Mutational analysis of a nanobody designed against serine acetyltransferase

The target was serine acetyltransferase from Coriobacteriia: MNINADFVVAAGGKGFPRSLGTLLLNPCFHAVALFRLSALLYRGHLEPLAKIVWCLNRMLYHVDLDYKAKLAPGFRLVHGLGVVIGAGVVSEGPLTVYQGVTIGGSHGRHREDGRGGVFWQPHFGSDVTLYTNSCVFGPVYVGDGAIVKAARIVTEDVEPGRKI

The starting binder was a 118-residue nanobody: EVQLVESGGGLVQPGGSLRLSCAASGFPIEAYGMSWVRQAPGKGLEWIGRINAFGDTTYNPSLQSLVTISRDNSKNTLYLQMNSLRAEDTATYYCARSDYYFNYYPYWGQGTTVTVSS

The site consisted mostly of target loops, including K70–P73, V90–P94, R115, H123–D127, Y141–D144 and D157–P160. Both chains are numbered sequentially, without an antibody numbering scheme. All structures and effects on binding were computed rather than measured, and may be mistaken. Each mutant was built from and compared with the best design so far, called the template.

Y32P, in CDR1, was predicted to weaken the complex greatly. The tyrosine had rested against target S126 and D127, forming a hydrogen bond with the latter, whereas the mutant could not be placed reliably. Proline has neither the aromatic ring nor the hydroxyl, and may also have distorted the loop.

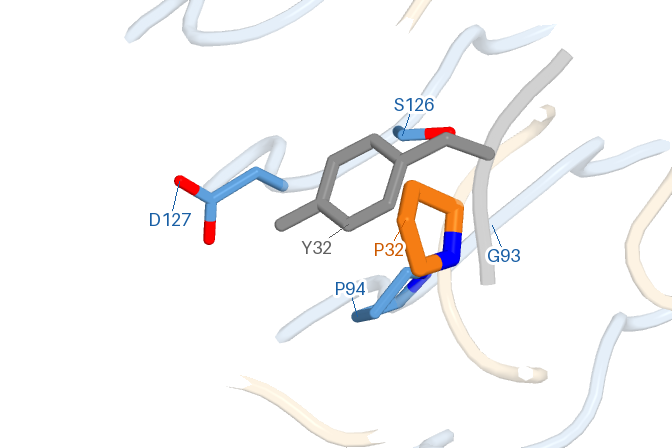
Y32P near target G93, P94, S126 and D127, with the old side chain in gray, the new one in orange and target residues in blue. In every panel, a dashed line is a polar contact in that particular model; only those that persist from model to model count as bonds in the text.

With G33R in CDR1, the modelled interface was worse than the template's. Neither residue touched the target consistently, although binder R50 now lay near the similarly charged target R115. A long cationic side chain may have disturbed its neighbours.

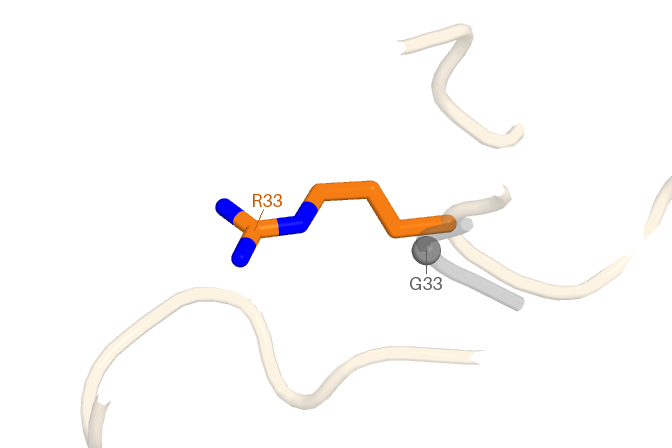
G33R, with no target residue close enough to be drawn.

The CDR3 mutation D99V led to a severe impairment of predicted binding. The aspartate had contacted target D144 and hydrogen-bonded to its backbone despite their shared charge. With valine, no dependable binding mode emerged, suggesting that the hydrogen bond mattered more than the repulsion.

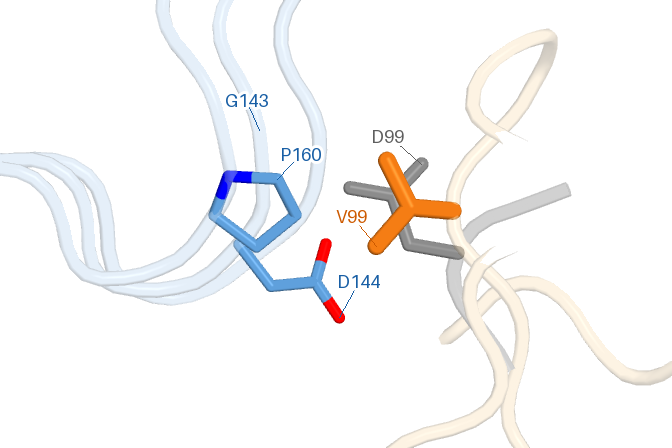
D99V beside target G143, D144 and P160.

F102H and Y104M, both in CDR3, were expected to destabilize the complex markedly. Binder F102 had covered target Y141, G143, E159 and P160, and binder Y104 had also leaned on P160. The mutant's position was uncertain. Poorer aromatic packing was a plausible cause, but the two mutations were not tested separately.

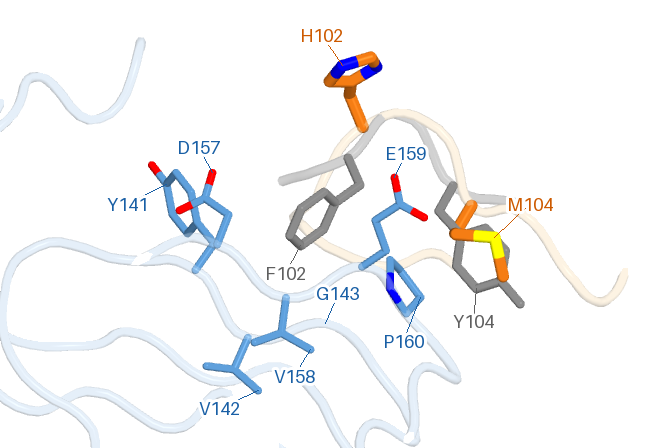
F102H and Y104M with target Y141–G143 and D157–P160.

For G33A in CDR1 with T58E in CDR2, the computed interface was better than the template's. Neither original residue had made a steady contact. The alanine now grazed target E92 and the glutamate formed a salt bridge with target R115, while binder R50 lay near that arginine and binder F54 lost contact with target S91. Either mutation could have supplied the gain, and both entered the template.

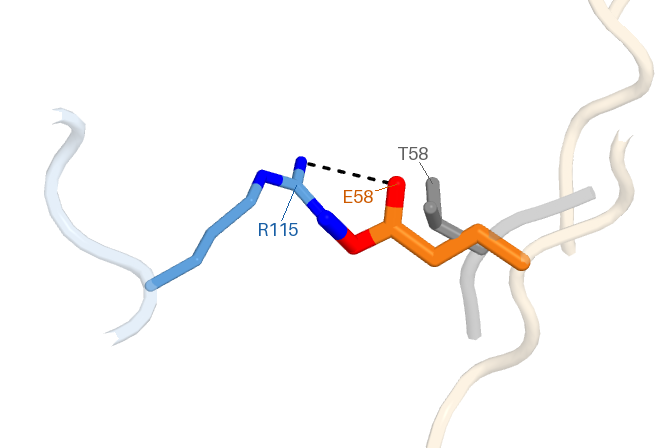
T58E beside target R115.

Introducing D99Y and Y104R into CDR3 sharply reduced predicted binding. The new tyrosine lay against target D144 and P160 without the backbone hydrogen bond, and the arginine scarcely reached P160. Salt bridges from binder D56 to target K70 and from binder R97 to target D127 also disappeared, as did packing of binder A31 against target P73, suggesting a disturbance across the site.

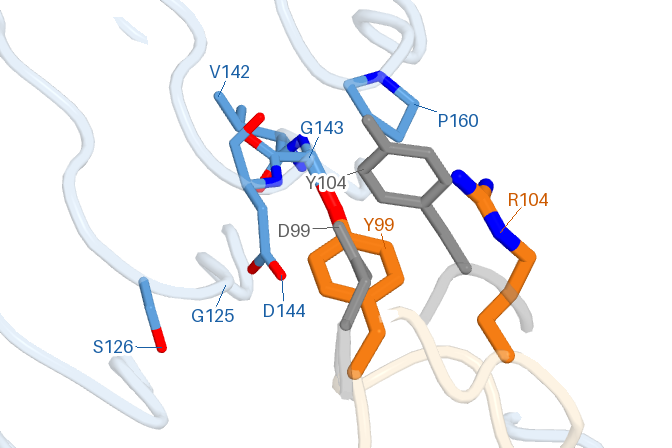
D99Y and Y104R among target G125, S126, V142–D144 and P160.

D99W with Y104K was predicted to give a much weaker complex. The tryptophan exchanged the bond to target D144 for packing against F124, G125 and Y141, and the lysine only brushed target E159. Binder N52 and Y101 lost their hydrogen bonds to target E92, which paired with binder R50 instead. The new contacts apparently could not replace the old ones.

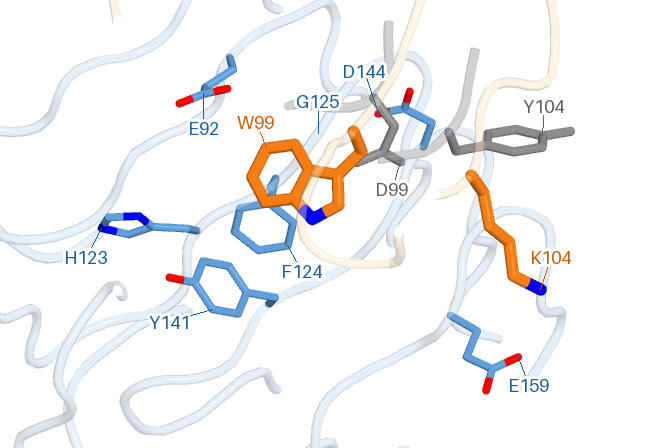
D99W and Y104K with target E92, H123–G125, Y141, D144 and E159.

The interface modelled for R50D, in CDR2, was far worse than the template's. The arginine had been close to target R115, so charge reversal might have seemed attractive, yet the mutant found no convincing placement. The contacts did not explain this, although an additional acid near target E92 or binder E58 may have been unfavourable.

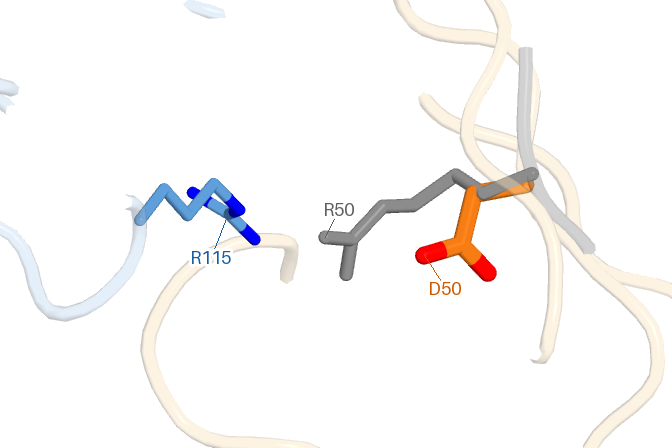
R50D beside target R115.

Changing CDR3 by Y100H and Y101F had essentially no net effect on predicted binding, and the template was retained. The histidine touched target E92 more lightly than the tyrosine had. The phenylalanine kept contact with target E92, H123 and Y141, but lost F124, G125 and the hydrogen bond to E92. Binder N52 also lost its bond to E92. New contacts from binder R50 to target E92 and from binder Y104 to target D144 may have compensated.

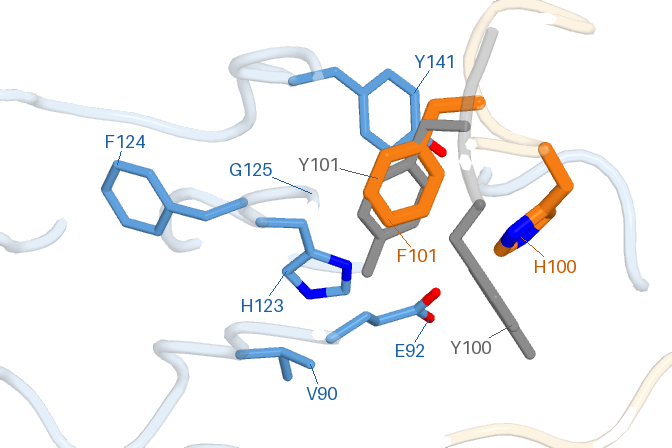
Y100H and Y101F with target V90, E92, H123–G125 and Y141.

E30Y, in CDR1, was expected to strengthen the complex. The glutamate had only skimmed target N4, A5 and P73, whereas the tyrosine settled against N2, A5 and P73. Binder D99 also gained contact with target G143. A broad ring probably suited the nonpolar alanine and proline better than a carboxylate did. This mutant became the template.

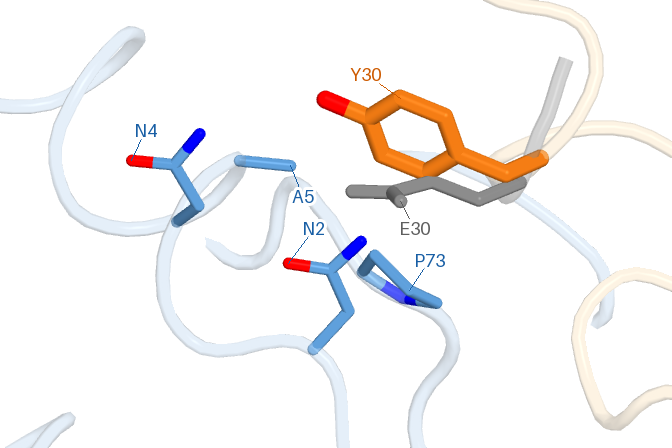
E30Y beside target N2, N4, A5 and P73.

With N52L in CDR2 and S98T in CDR3, the computed interface fell far below that of the template. The original residues had made only marginal contact with target E92 and D144, respectively, but the mutant had no well-defined bound position. Bulkier, less polar side chains may have fitted poorly beside these acids or altered the loops.

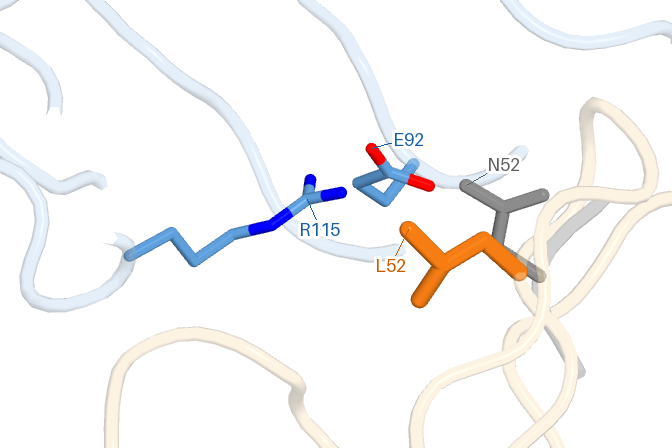
N52L near target E92 and R115.

Y32I in CDR1 together with R97Y in CDR3 caused a large loss of predicted binding. Binder Y32 had contacted target P94, S126 and D127, and both original residues had engaged D127, one by a hydrogen bond and the other by a salt bridge. Removing both partners of this aspartate may explain why the mutant could not be positioned with confidence.

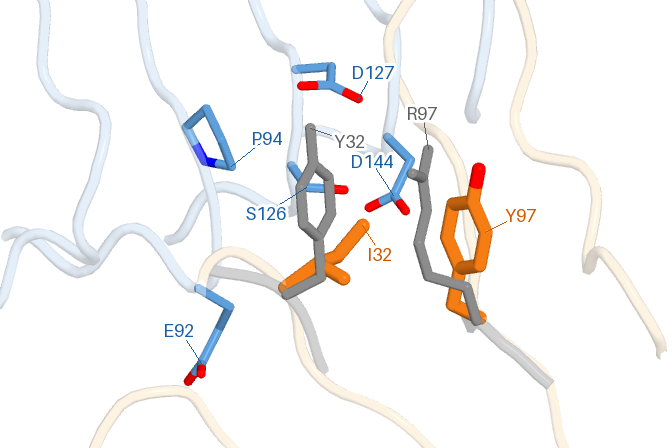
Y32I and R97Y laid onto the template's pose, with target E92, P94, S126, D127 and D144.

E58S in CDR2 with P106S in CDR3 was predicted to stabilize the complex, and both mutations were carried forward. Neither serine contacted the target steadily, and the salt bridge to target R115 was lost, so that bridge appeared dispensable. Binder Y104 gained packing against target D144. Removing the proline may have let CDR3 settle differently, but neither mutation's contribution was isolated.

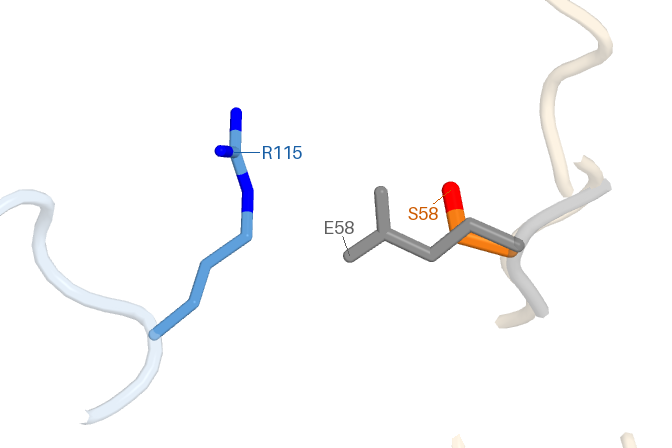
E58S beside target R115.

The predicted interface for R50D in CDR2 with Y101R in CDR3 was poorer than the template's. Here the aspartate formed a salt bridge with target R115. The new arginine hydrogen-bonded to the backbone of target F124 and still touched Y141, but gave up the tyrosine's contacts with E92 and H123. Binder Y100 gained a hydrogen bond to target E92 as binder N52 lost one, and CDR2 packing shifted. The new polar contacts seemingly did not offset the losses.

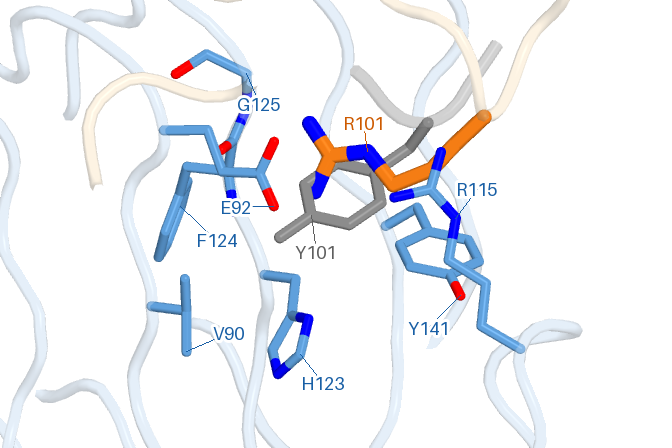
Y101R among target V90, E92, R115, H123–G125 and Y141.

A53L in CDR2 and F102S in CDR3 together greatly impaired modelled binding. The alanine had sat against target A72, and the phenylalanine had spanned target Y141, G143, E159 and P160. No reliable arrangement was obtained for the mutant. Leucine may have crowded the first contact, serine may have left the second uncovered, or both.

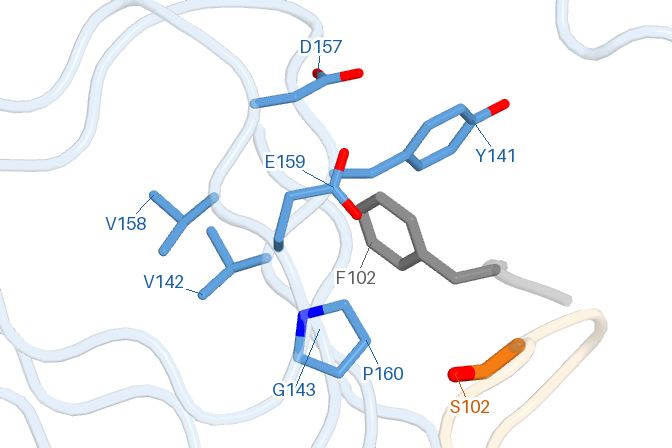
F102S laid onto the template's pose, with target Y141–G143 and D157–P160.

R97Y alone, in CDR3, was expected to weaken the complex severely. It removed the arginine that paired with target D127 and left the binder's placement unresolved. Because binder Y32 was still present, its hydroxyl appeared insufficient without a positive partner for that aspartate.

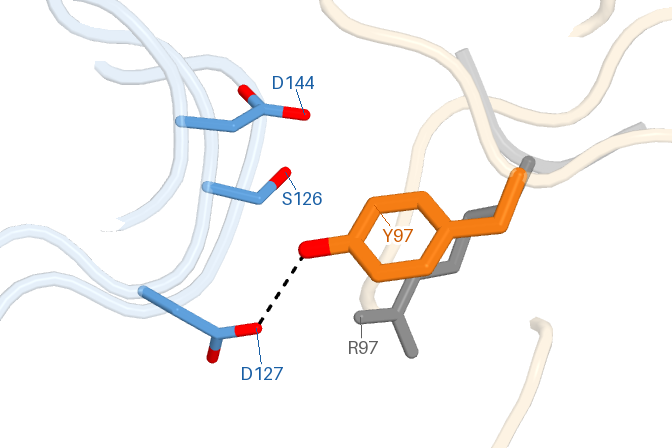
R97Y near target S126, D127 and D144.

For Y30G, in CDR1, the computed interface was worse than the template's. The tyrosine had packed against target A5 and P73, whereas glycine kept only a glancing contact with P73. Binder A53 also lost contact with target A72. This supported the inference that the earlier gain at position 30 owed something to the ring itself, beyond the removal of a charge.

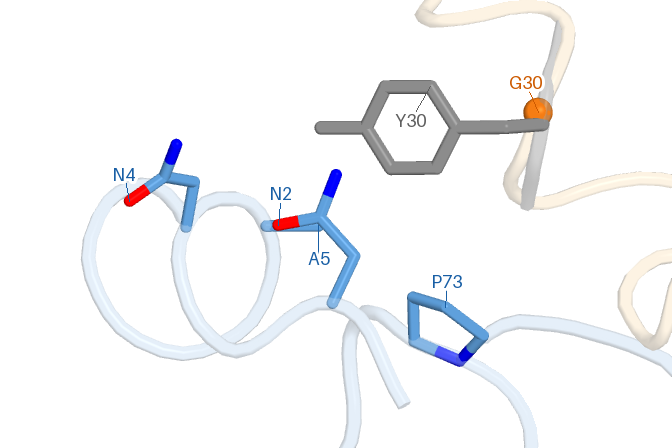
Y30G beside target N2, N4, A5 and P73.

The CDR2 mutation D56W produced a steep decline in predicted binding. The aspartate had been only in slight contact with target K70, yet the mutant lacked a credible bound orientation. That contact hardly accounted for the size of the effect, and the bulky indole may have crowded the site or reshaped the loop.

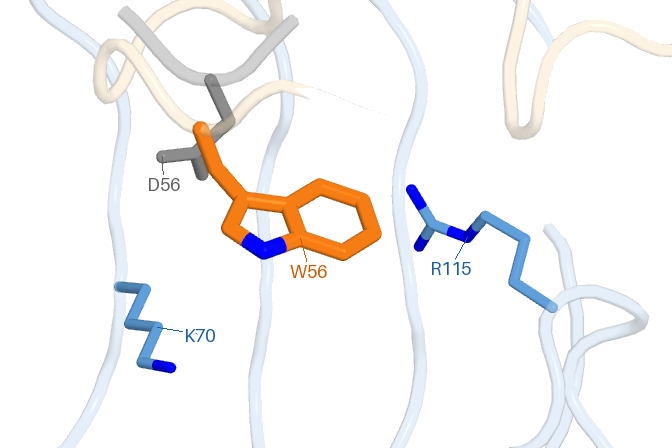
D56W near target K70 and R115.

The best design overall carried E30Y, G33A, T58S and P106S relative to the start. It was predicted to bind far better than the starting nanobody, with a confidently modelled interface. Its sequence was: EVQLVESGGGLVQPGGSLRLSCAASGFPIYAYAMSWVRQAPGKGLEWIGRINAFGDTSYNPSLQSLVTISRDNSKNTLYLQMNSLRAEDTATYYCARSDYYFNYYSYWGQGTTVTVSS

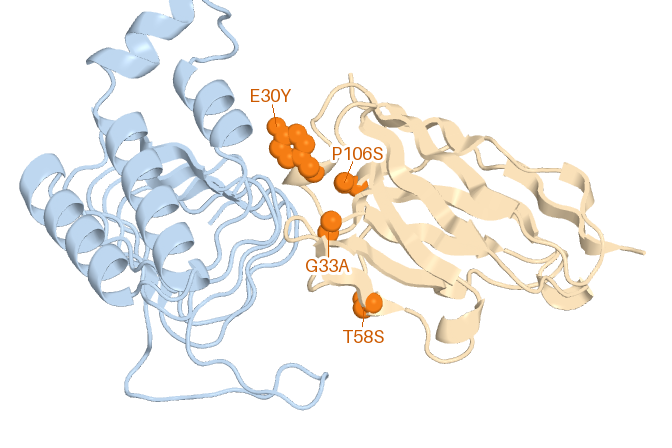
The final complex, with the target in pale blue, the binder in pale orange and side chains that differ from the start as orange spheres.

Taken together, the predictions favoured a binder that laid aromatic rings across the target's loops and supplied specific polar partners for its acidic residues. Binder Y30 covered target A5 and P73, binder F54 lay along target K70–A72, and binder F102 and Y104 covered the patch around target Y141 and P160, although F54 was never varied and the latter two were changed only in double mutants. Target D127 was best served by arginine at binder position 97 and tyrosine at 32, and the backbone of target D144 by aspartate at 99. Around target E92, the favoured binder had a small polar residue at 52 and an aromatic ring at 101, whose hydroxyl appeared optional.

The predictions disfavoured proline at binder position 32, arginine at 33, hydrophobic or aromatic replacements at 99, tryptophan at 56, and loss of the ring at 30 or the charge at 97. Combinations that enlarged 52 or 53, or replaced the aromatic residues at 102 or 104, also fared poorly. A salt bridge to target R115 was no guarantee of improvement, since both mutants with aspartate at 50 fell behind and the best design did without one.